# Reading an antibody interface with a RelE/ParE family toxin

A lysine on one of the target's loops sits among a tryptophan, a threonine, a tyrosine and an aspartate of the starting antibody Fv. The target is a RelE/ParE family toxin from a type II toxin-antitoxin system of Sphingomonas.

Target: MHTVIETNAYLRAAKLAGVDDDERSAIVDLIAENPEAGDIMPGCGGARKLRVAREGGGKSGGYRVVTYFAGEAFPVFLLTVFPKNVKTNLTKDEQNTFAGACKRLTDGLGGR

Starting design: VH: EVQLVESGGDLVKPGGSLRLSCVASGFKLNSGEMSWVRQIPEKRLEWVATILAIDNKTYYVDAVKGRFTISRDNAKNTLYLQMNSLRAEDTAIYYCTREAADSDVILYWGQGTLVTVSS VL: EIVMTQTHKFMSTSVGDRVNITCKASQDVGDDLAWYQQKPGQAPKLLIYWNDHLETGVPSRFSGSGSGTDFTFTISSLEPEDVAVYYCQQDYDDDTFGGGTKLEIK

Predicted complex (target, then binder):
């Protein structure tokens, strides 16, 4: 089991998306078991996006969780979350925001 | 580079079984969701089944529920579709597919493998 | 299930002309619509996602517009290599595809 850190931005996004406490715990557990889950988002500094099923939802009703995992020596960071049908675009500005966030996390974590 | 290569399509009689395989390269199969999409020759495309990257949850179109099973072998980086109780209407080209990370839209398609169900 | 309807199964148009292919959803799908091109003997190729976003490497003569239930795929100036079948697909719920529009040159 890997350490998972829910960032303040993630917690705010989870509230806006309607992610309840049981769903938050389930997401943490799933990512702790597989910290490298999800595809690398181009231009986002190594952040990944993965689909997590929603209770009672079909194939399309799940959440999209954005994570950052620098390596085995580091925790996995949850950066944001959104339901599929609400978020229509990931703009260049949003990509740059994630890239900047990932760089700050890497710089702040390192014995570098 | 991402590649998806399907195999296992064949001619079978109604009620028969087939197992389709899709070997992936250029990415880890368990990093994103994978799907099978079929195309009835010269006709429409139909989503068939999906397996999620985490937790292994599976989804099926109603027409194949109880007959088809999607699965994967992460060690072989291979996706499977087990097709049982085949019917004439299952005749199609079956594509292995994967979504783009940033859009959640199908970006990667294999070449397809033909399944023909006929007496 | 969300039914996607492409009213015209065939379209015949001259090289250099503008082409509009329509797609109608049986319910509101927001902007969760994709367009695919399929040439004979090939798998479908993604051209446009989220209604109006061009996939990388797709020529700028292709575009998408509309929202909700009514969507249009446009080729601003038809080129010979654009002869193909075009499919819309909603990604709002379980994926469903339109029946396709085969584009031919007059």
């Amino acid at each position: 089991m890997h350490t998972v850190i829910e960032t303040n931005a993630y917690l705010r996004a989870a509230k806006l998306a309607g992610v309840d406490d049981d769903e938050r715990s389930a997401i943490v557990d799933l990512i702790a078991e597989n910290p490298e889950a999800g595809d690398i988002m181009p231009g986002c500094g190594g952040a990944r996006k993965l689909r997590v099923a929603r209770e009672g939802g079909g194939k399309s009703g799940g959440y999209r969780v954005v994570t950052y995992f620098a390596g085995e020596a580091f925790p996995v960071f949850l950066l944001t979350v959104f339901p599929k049908n609400v978020k229509t675009n990931l703009t260049k500005d949003e990509q740059n925001t994630f890239a900047g966030a990932c760089k700050r996390l890497t710089d702040g974590l390192g014995g570098r | 580079e991402v590649q998806l290569v399907e195999s296992g399509g064949d001619l079978v009689k109604p009620g028969g079984s087939l197992r389709l395989s899709c070997v992936a390269s250029g990415f880890k199969l368990n990093s994103g969701e994978m799907s099978w999409v079929r195309q009835i020759p010269e006709k429409r495309l139909e989503w068939v089944a999906t397996i999620l990257a985490i937790d292994n949850k599976t989804y099926y179109v109603d027409a194949v529920k109880g007959r088809f099973t999607i699965s994967r072998d992460n060690a072989k980086n291979t996706l499977y579709l087990q097709m049982n109780s085949l019917r004439a209407e299952d005749t199609a080209i079956y594509y292995c597919t994967r979504e783009a990370a940033d859009s959640d839209v199908i970006l990667y398609w294999g070449q397809g493998t033909l399944v023909t169900v006929s007496s | 299930e969300i039914v996607m309807t492409q009213t015209h199964k065939f379209m015949s148009t001259s090289v250099g002309d503008r082409v509009n292919i329509t797609c109608k959803a049986s319910q509101d799908v927001g902007d969760d619509l994709a367009w695919y091109q399929q040439k004979p003997g090939q798998a479908p190729k993604l051209l446009i996602y989220w209604n109006d976003h061009l996939e990388t490497g797709v020529p700028s003569r292709f575009s998408g517009s509309g929202s909700g239930t009514d969507f249009t795929f446009t080729i601003s100036s038809l080129e010979p290599e654009d002869v193909a079948v075009y499919y819309c697909q909603q990604d709002y719920d379980d994926d469903t595809f339109g029946g396709g529009t085969k584009l031919e040159i007059k």

All structures and outcomes here come from comparing computer predictions, not from measurement. Numbering runs sequentially along each chain. Each variant is made from, and compared with, the reference, meaning the best design so far.

## Variant 1

Heavy-chain D55 rests on target L30, heavy-chain Y59 covers target G58 and K59, and heavy-chain D104 forms salt bridges with target K49 and R64. What do D55Y, Y59L and D104F do together?

Prediction: Computed binding goes down sharply, and the starting design remains the reference. No reliable pose emerges. Losing the acid beside two basic residues is a plausible cause, but the three effects cannot be separated.

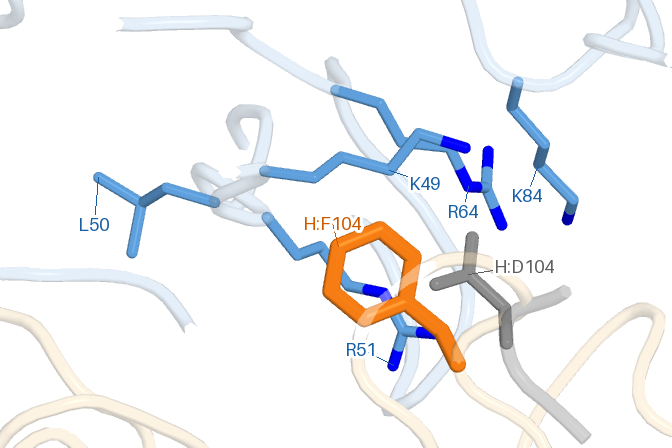
Heavy-chain D104F near target K49, R51 and R64, with the old side chain gray, the new one orange and target residues blue. Dashes in these pictures mark polar contacts in a single prediction; the description keeps to bonds found in a majority of the models.

## Variant 2

Heavy-chain N30 grazes target N34, heavy-chain L52 lies against target R51 and A53, and heavy-chain D104 pairs with target K49 and R64. What follows from N30R, L52F and D104E?

Prediction: Computed binding goes up, making this the reference. R30 hydrogen-bonds to target N34, F52 contacts target V52 and A53, and E104 adds target R51 to its salt bridges. The longer acid may reach this basic cluster better, though no mutation earns individual credit.

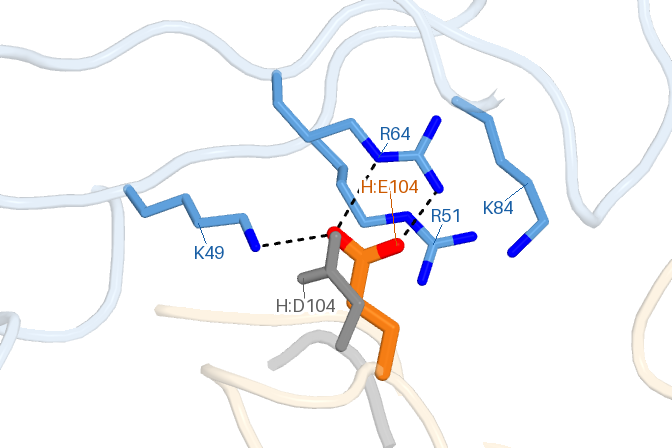
Heavy-chain D104E with target K49, R51, R64 and K84.

## Variant 3

In CDR-H2, heavy-chain Y59 lies across target G58 and K59. How does Y59L fare alone?

Prediction: Computed binding goes down, so tyrosine stays. Leucine touches the same two residues, but a flat ring probably covers the glycine backbone and lysine stem better.

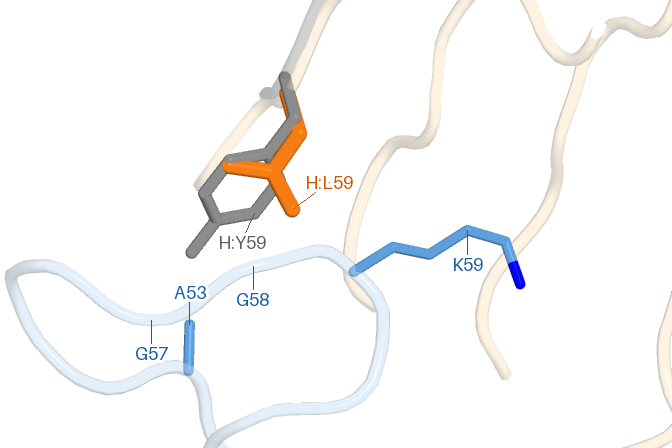
Heavy-chain Y59L beside target G58 and K59.

## Variant 4

Heavy-chain S31, in CDR-H1, shares a backbone hydrogen bond with target G38 and also bonds to target D39. What does S31N change?

Prediction: Computed binding holds about level, and the reference stands. N31 keeps the backbone bond but loses the one to D39, suggesting that the latter adds little or is compensated.

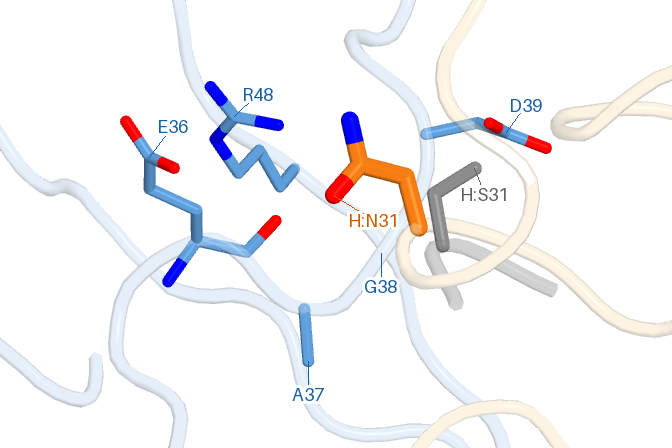
Heavy-chain S31N with target E36, A37, G38 and D39.

## Variant 5

Heavy-chain S31 bonds to target G38 and D39, while heavy-chain G32 has no lasting contact. What if S31N comes with G32H?

Prediction: The pair sends computed binding up and joins the reference. H32 hydrogen-bonds to target D39, while N31 keeps its backbone bond, bonds to target N34 and touches target E36 and A37. Since S31N alone is neutral, histidine appears to make the difference, perhaps partly by repositioning its neighbor.

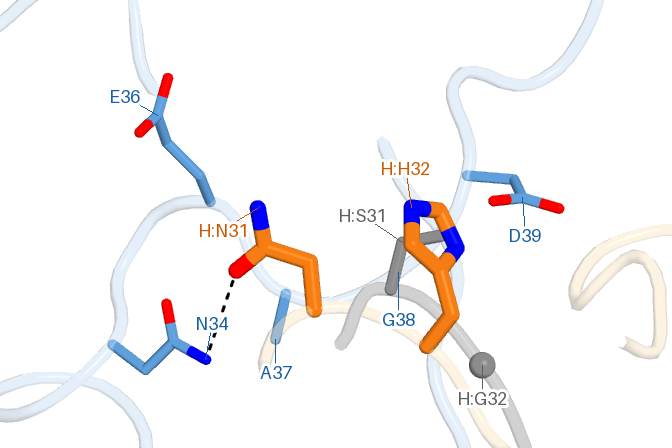
Heavy-chain S31N and G32H with target N34 and E36 through D39.

## Variant 6

Heavy-chain E33, in CDR-H1, leans on target R51 and forms a salt bridge with it. What does shortening it through E33D do?

Prediction: Computed binding goes up, and D33 is carried forward. The salt bridge survives with less packing. A shorter acid may fit more comfortably, but the contacts do not explain the gain.

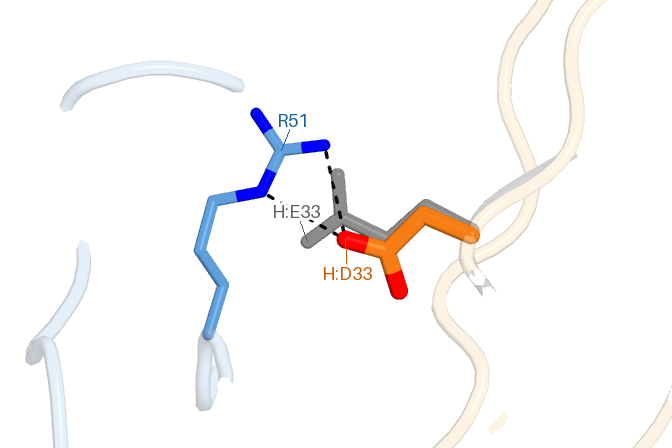
Heavy-chain E33D beside target R51.

## Variant 7

Heavy-chain F52 contacts target R51, A53 and K59, heavy-chain A101 meets target D39, and light-chain H53 touches target N89. How do F52Q, A101V and H53N fare together?

Prediction: Computed binding goes far down, and none is kept. Q52 and N53 only brush the target, while V101 contacts target D39 and K49. Lost aromatic packing may be responsible, although the mutations are not isolated.

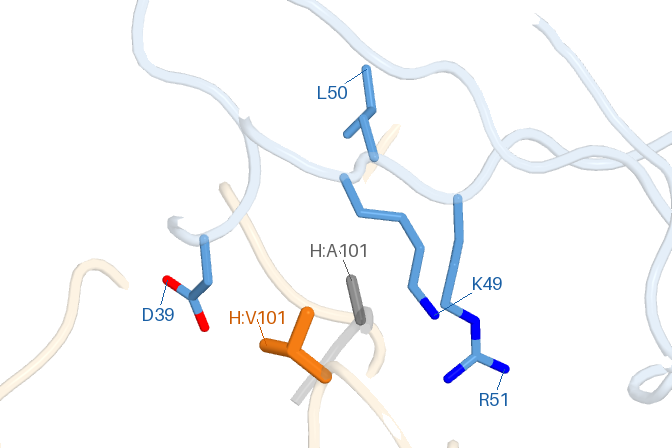
Heavy-chain A101V with target D39, K49, L50 and R51.

## Variant 8

Light-chain H53 touches target N89, and light-chain D91 forms salt bridges with target K59 and K84. What comes of H53Q with D91S?

Prediction: The reference stays, as computed binding is essentially unchanged. Q53 grazes target K92, and S91 retains only a backbone bond to target K84. Other binder acids near these lysines may cover the loss.

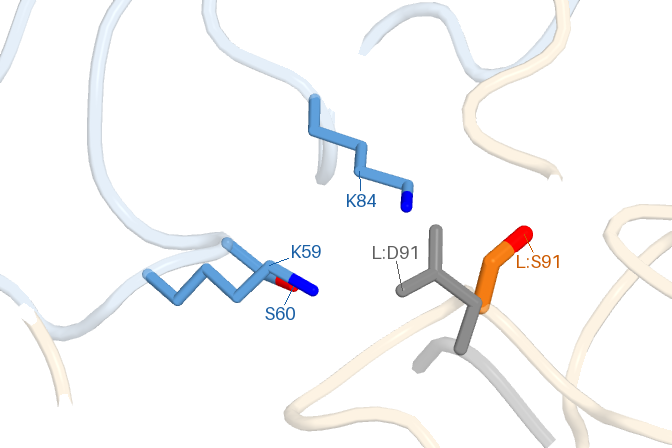
Light-chain D91S with target K59, S60 and K84.

## Variant 9

Light-chain H53, in CDR-L2, rests against target N89. What does H53Q do alone?

Prediction: Computed binding stays about the same, and H53 remains. Glutamine finds no consistent partner, so the N89 contact seems dispensable.

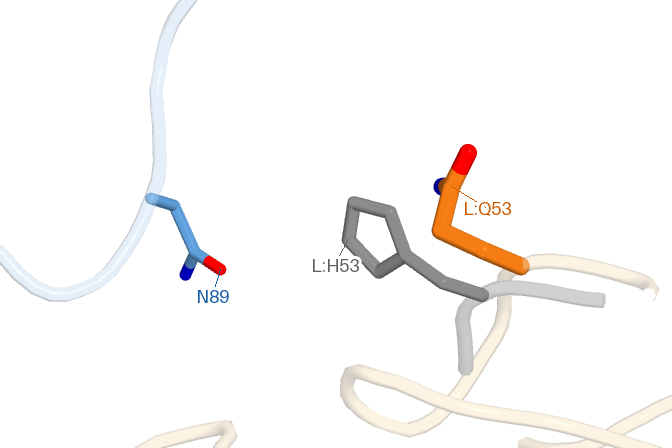
Light-chain H53Q near target N89.

## Variant 10

Salt bridges link heavy-chain R98 to target D39, heavy-chain E104 to target R51, R64 and K84, and light-chain D91 to target K59 and K84. What happens with R98Y, E104K and D91L?

Prediction: Computed binding goes down steeply, leaving the reference in place. Y98 hydrogen-bonds to target D39, K104 lies against target R51, and L91 skims target S60. All those salt bridges vanish, and placing lysine among basic residues probably adds repulsion, though each mutation's share is unknown.

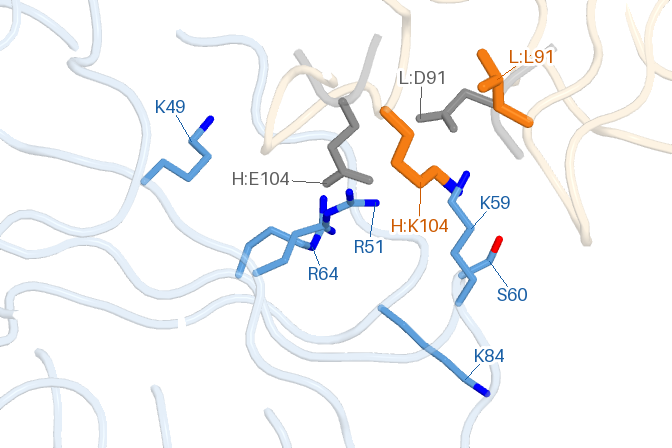
Heavy-chain E104K and light-chain D91L with target R51, K59, R64 and K84.

## Variant 11

Heavy-chain I54 nestles among target L30, I31, L50 and V52, while heavy-chain A100 scarcely reaches target D39. What is the effect of I54V with A100E?

Prediction: Little changes in computed binding, and neither is adopted. V54 trades target I31 for A37, keeping most of the hydrophobic patch. E100 sits against the like-charged D39, and the contacts do not explain why this is tolerated.

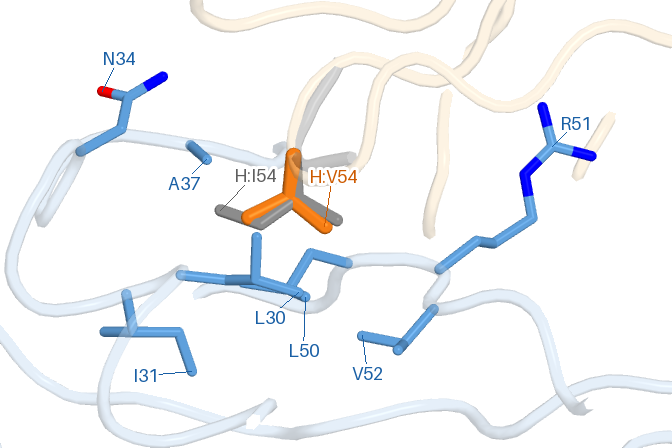
Heavy-chain I54V with target L30, I31, A37, L50 and V52.

## Variant 12

Heavy-chain I54 occupies that patch, heavy-chain D55 touches target L30 and bonds to the target A53 backbone, and light-chain H53 meets target N89. What about I54V, D55G and H53Q?

Prediction: Computed binding is roughly steady, so the reference holds. V54 retains target L30, L50 and V52, while G55 and Q53 make only glancing contact. The D55 side chain appears inessential here.

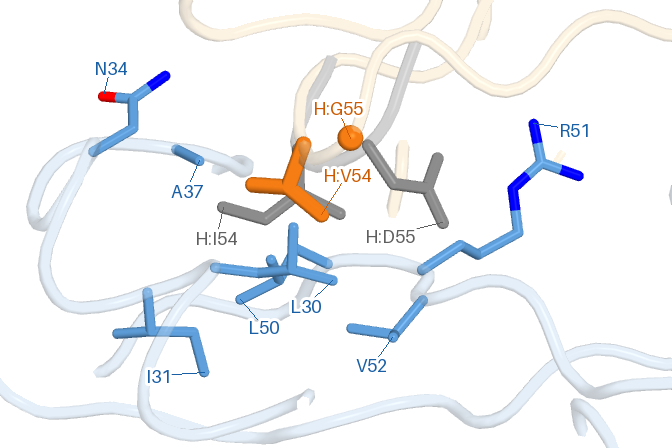
Heavy-chain I54V and D55G with target L30, I31, L50 and V52.

## Variant 13

Heavy-chain S103, in CDR-H3, has no stable target contact, whereas heavy-chain I54 meets the patch around target L50. How does I54V fare with S103P?

Prediction: No clear shift in computed binding results, and both are set aside. V54 touches target L30, A37 and L50, and P103 gains no partner. The loop seems to accommodate proline.

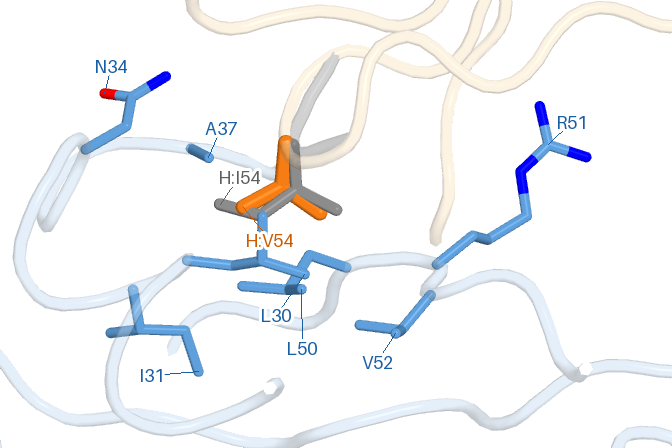
Heavy-chain I54V near target L30, A37 and L50.

## Variant 14

Heavy-chain Y59 covers target G58 and K59, heavy-chain A101 meets target D39, and light-chain D95 pairs with target K59. What results from Y59N, A101W and D95Y?

Prediction: Computed binding goes down, and the reference is retained. W101 spreads over target D39, M41, P42 and T88, but N59 hardly reaches its old partners and Y95 replaces a salt bridge with packing. A looser hold on target K59 is a likely cause.

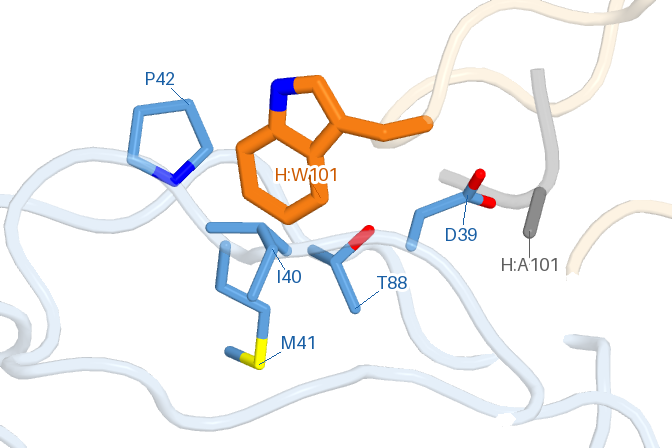
Heavy-chain A101W with target D39, M41, P42 and T88, the old binder overlaid on the new pose.

## Variant 15

With the heavy-chain Y59 ring against target G58 and K59, what does Y59N do by itself?

Prediction: Computed binding goes down by a large margin, so Y59 stays. N59 only skims target G57, G58 and K59, and heavy-chain W47 and T50 lose contact with that lysine. The ring probably helps seat this loop, and the other mutations in variant 14 apparently soften its loss.

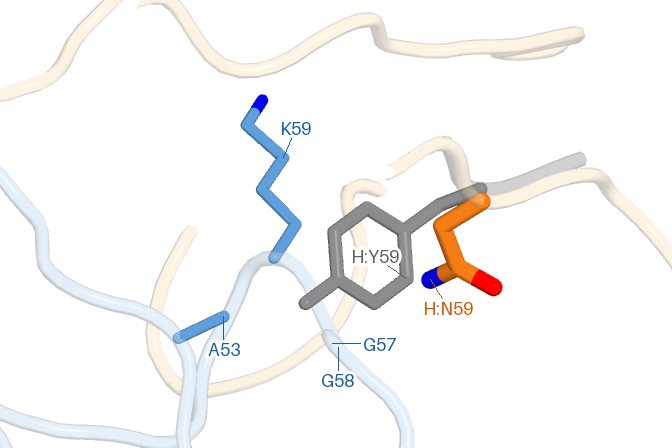
Heavy-chain Y59N with target G57, G58 and K59.

## What this target wants

Variant 6 is the best design, with computed binding far above the start. It carries heavy-chain N30R, S31N, G32H, E33D, L52F and D104E.

Final design: VH: EVQLVESGGDLVKPGGSLRLSCVASGFKLRNHDMSWVRQIPEKRLEWVATIFAIDNKTYYVDAVKGRFTISRDNAKNTLYLQMNSLRAEDTAIYYCTREAADSEVILYWGQGTLVTVSS VL: EIVMTQTHKFMSTSVGDRVNITCKASQDVGDDLAWYQQKPGQAPKLLIYWNDHLETGVPSRFSGSGSGTDFTFTISSLEPEDVAVYYCQQDYDDDTFGGGTKLEIK

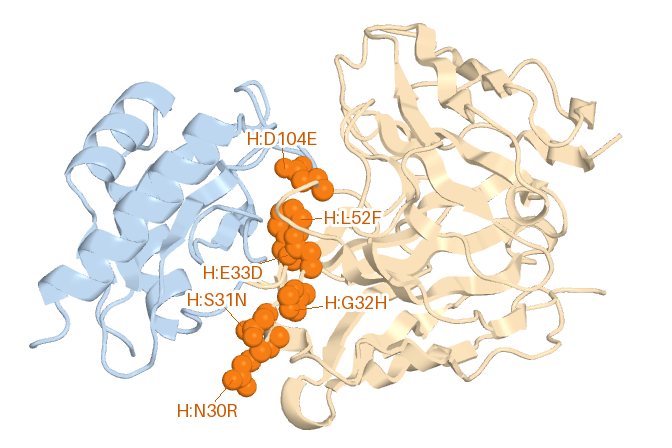
The final complex, with the target pale blue, the binder pale orange and side chains that differ from the start as orange spheres.

The predictions favor acids facing the target's basic cluster: a short one at heavy-chain 33 for target R51 and, on evidence from combined mutations, glutamate at heavy-chain 104. They also favor hydrogen bonding from heavy-chain R30, N31 and H32 to the target loop spanning N34 to D39.

The clearest predicted packing preference is tyrosine at heavy-chain 59, over target G58 and K59. The best design also has phenylalanine at heavy-chain 52 and a branched hydrophobic residue at 54, where isoleucine and valine appear comparable. Heavy-chain 55, 100 and 103 and light-chain 53 and 91 tolerate some change.

The predictions argue against leucine or asparagine at heavy-chain 59. Less certainly, because other mutations accompany them, they disfavor glutamine at heavy-chain 52 and a hydrophobic or positive residue at heavy-chain 104.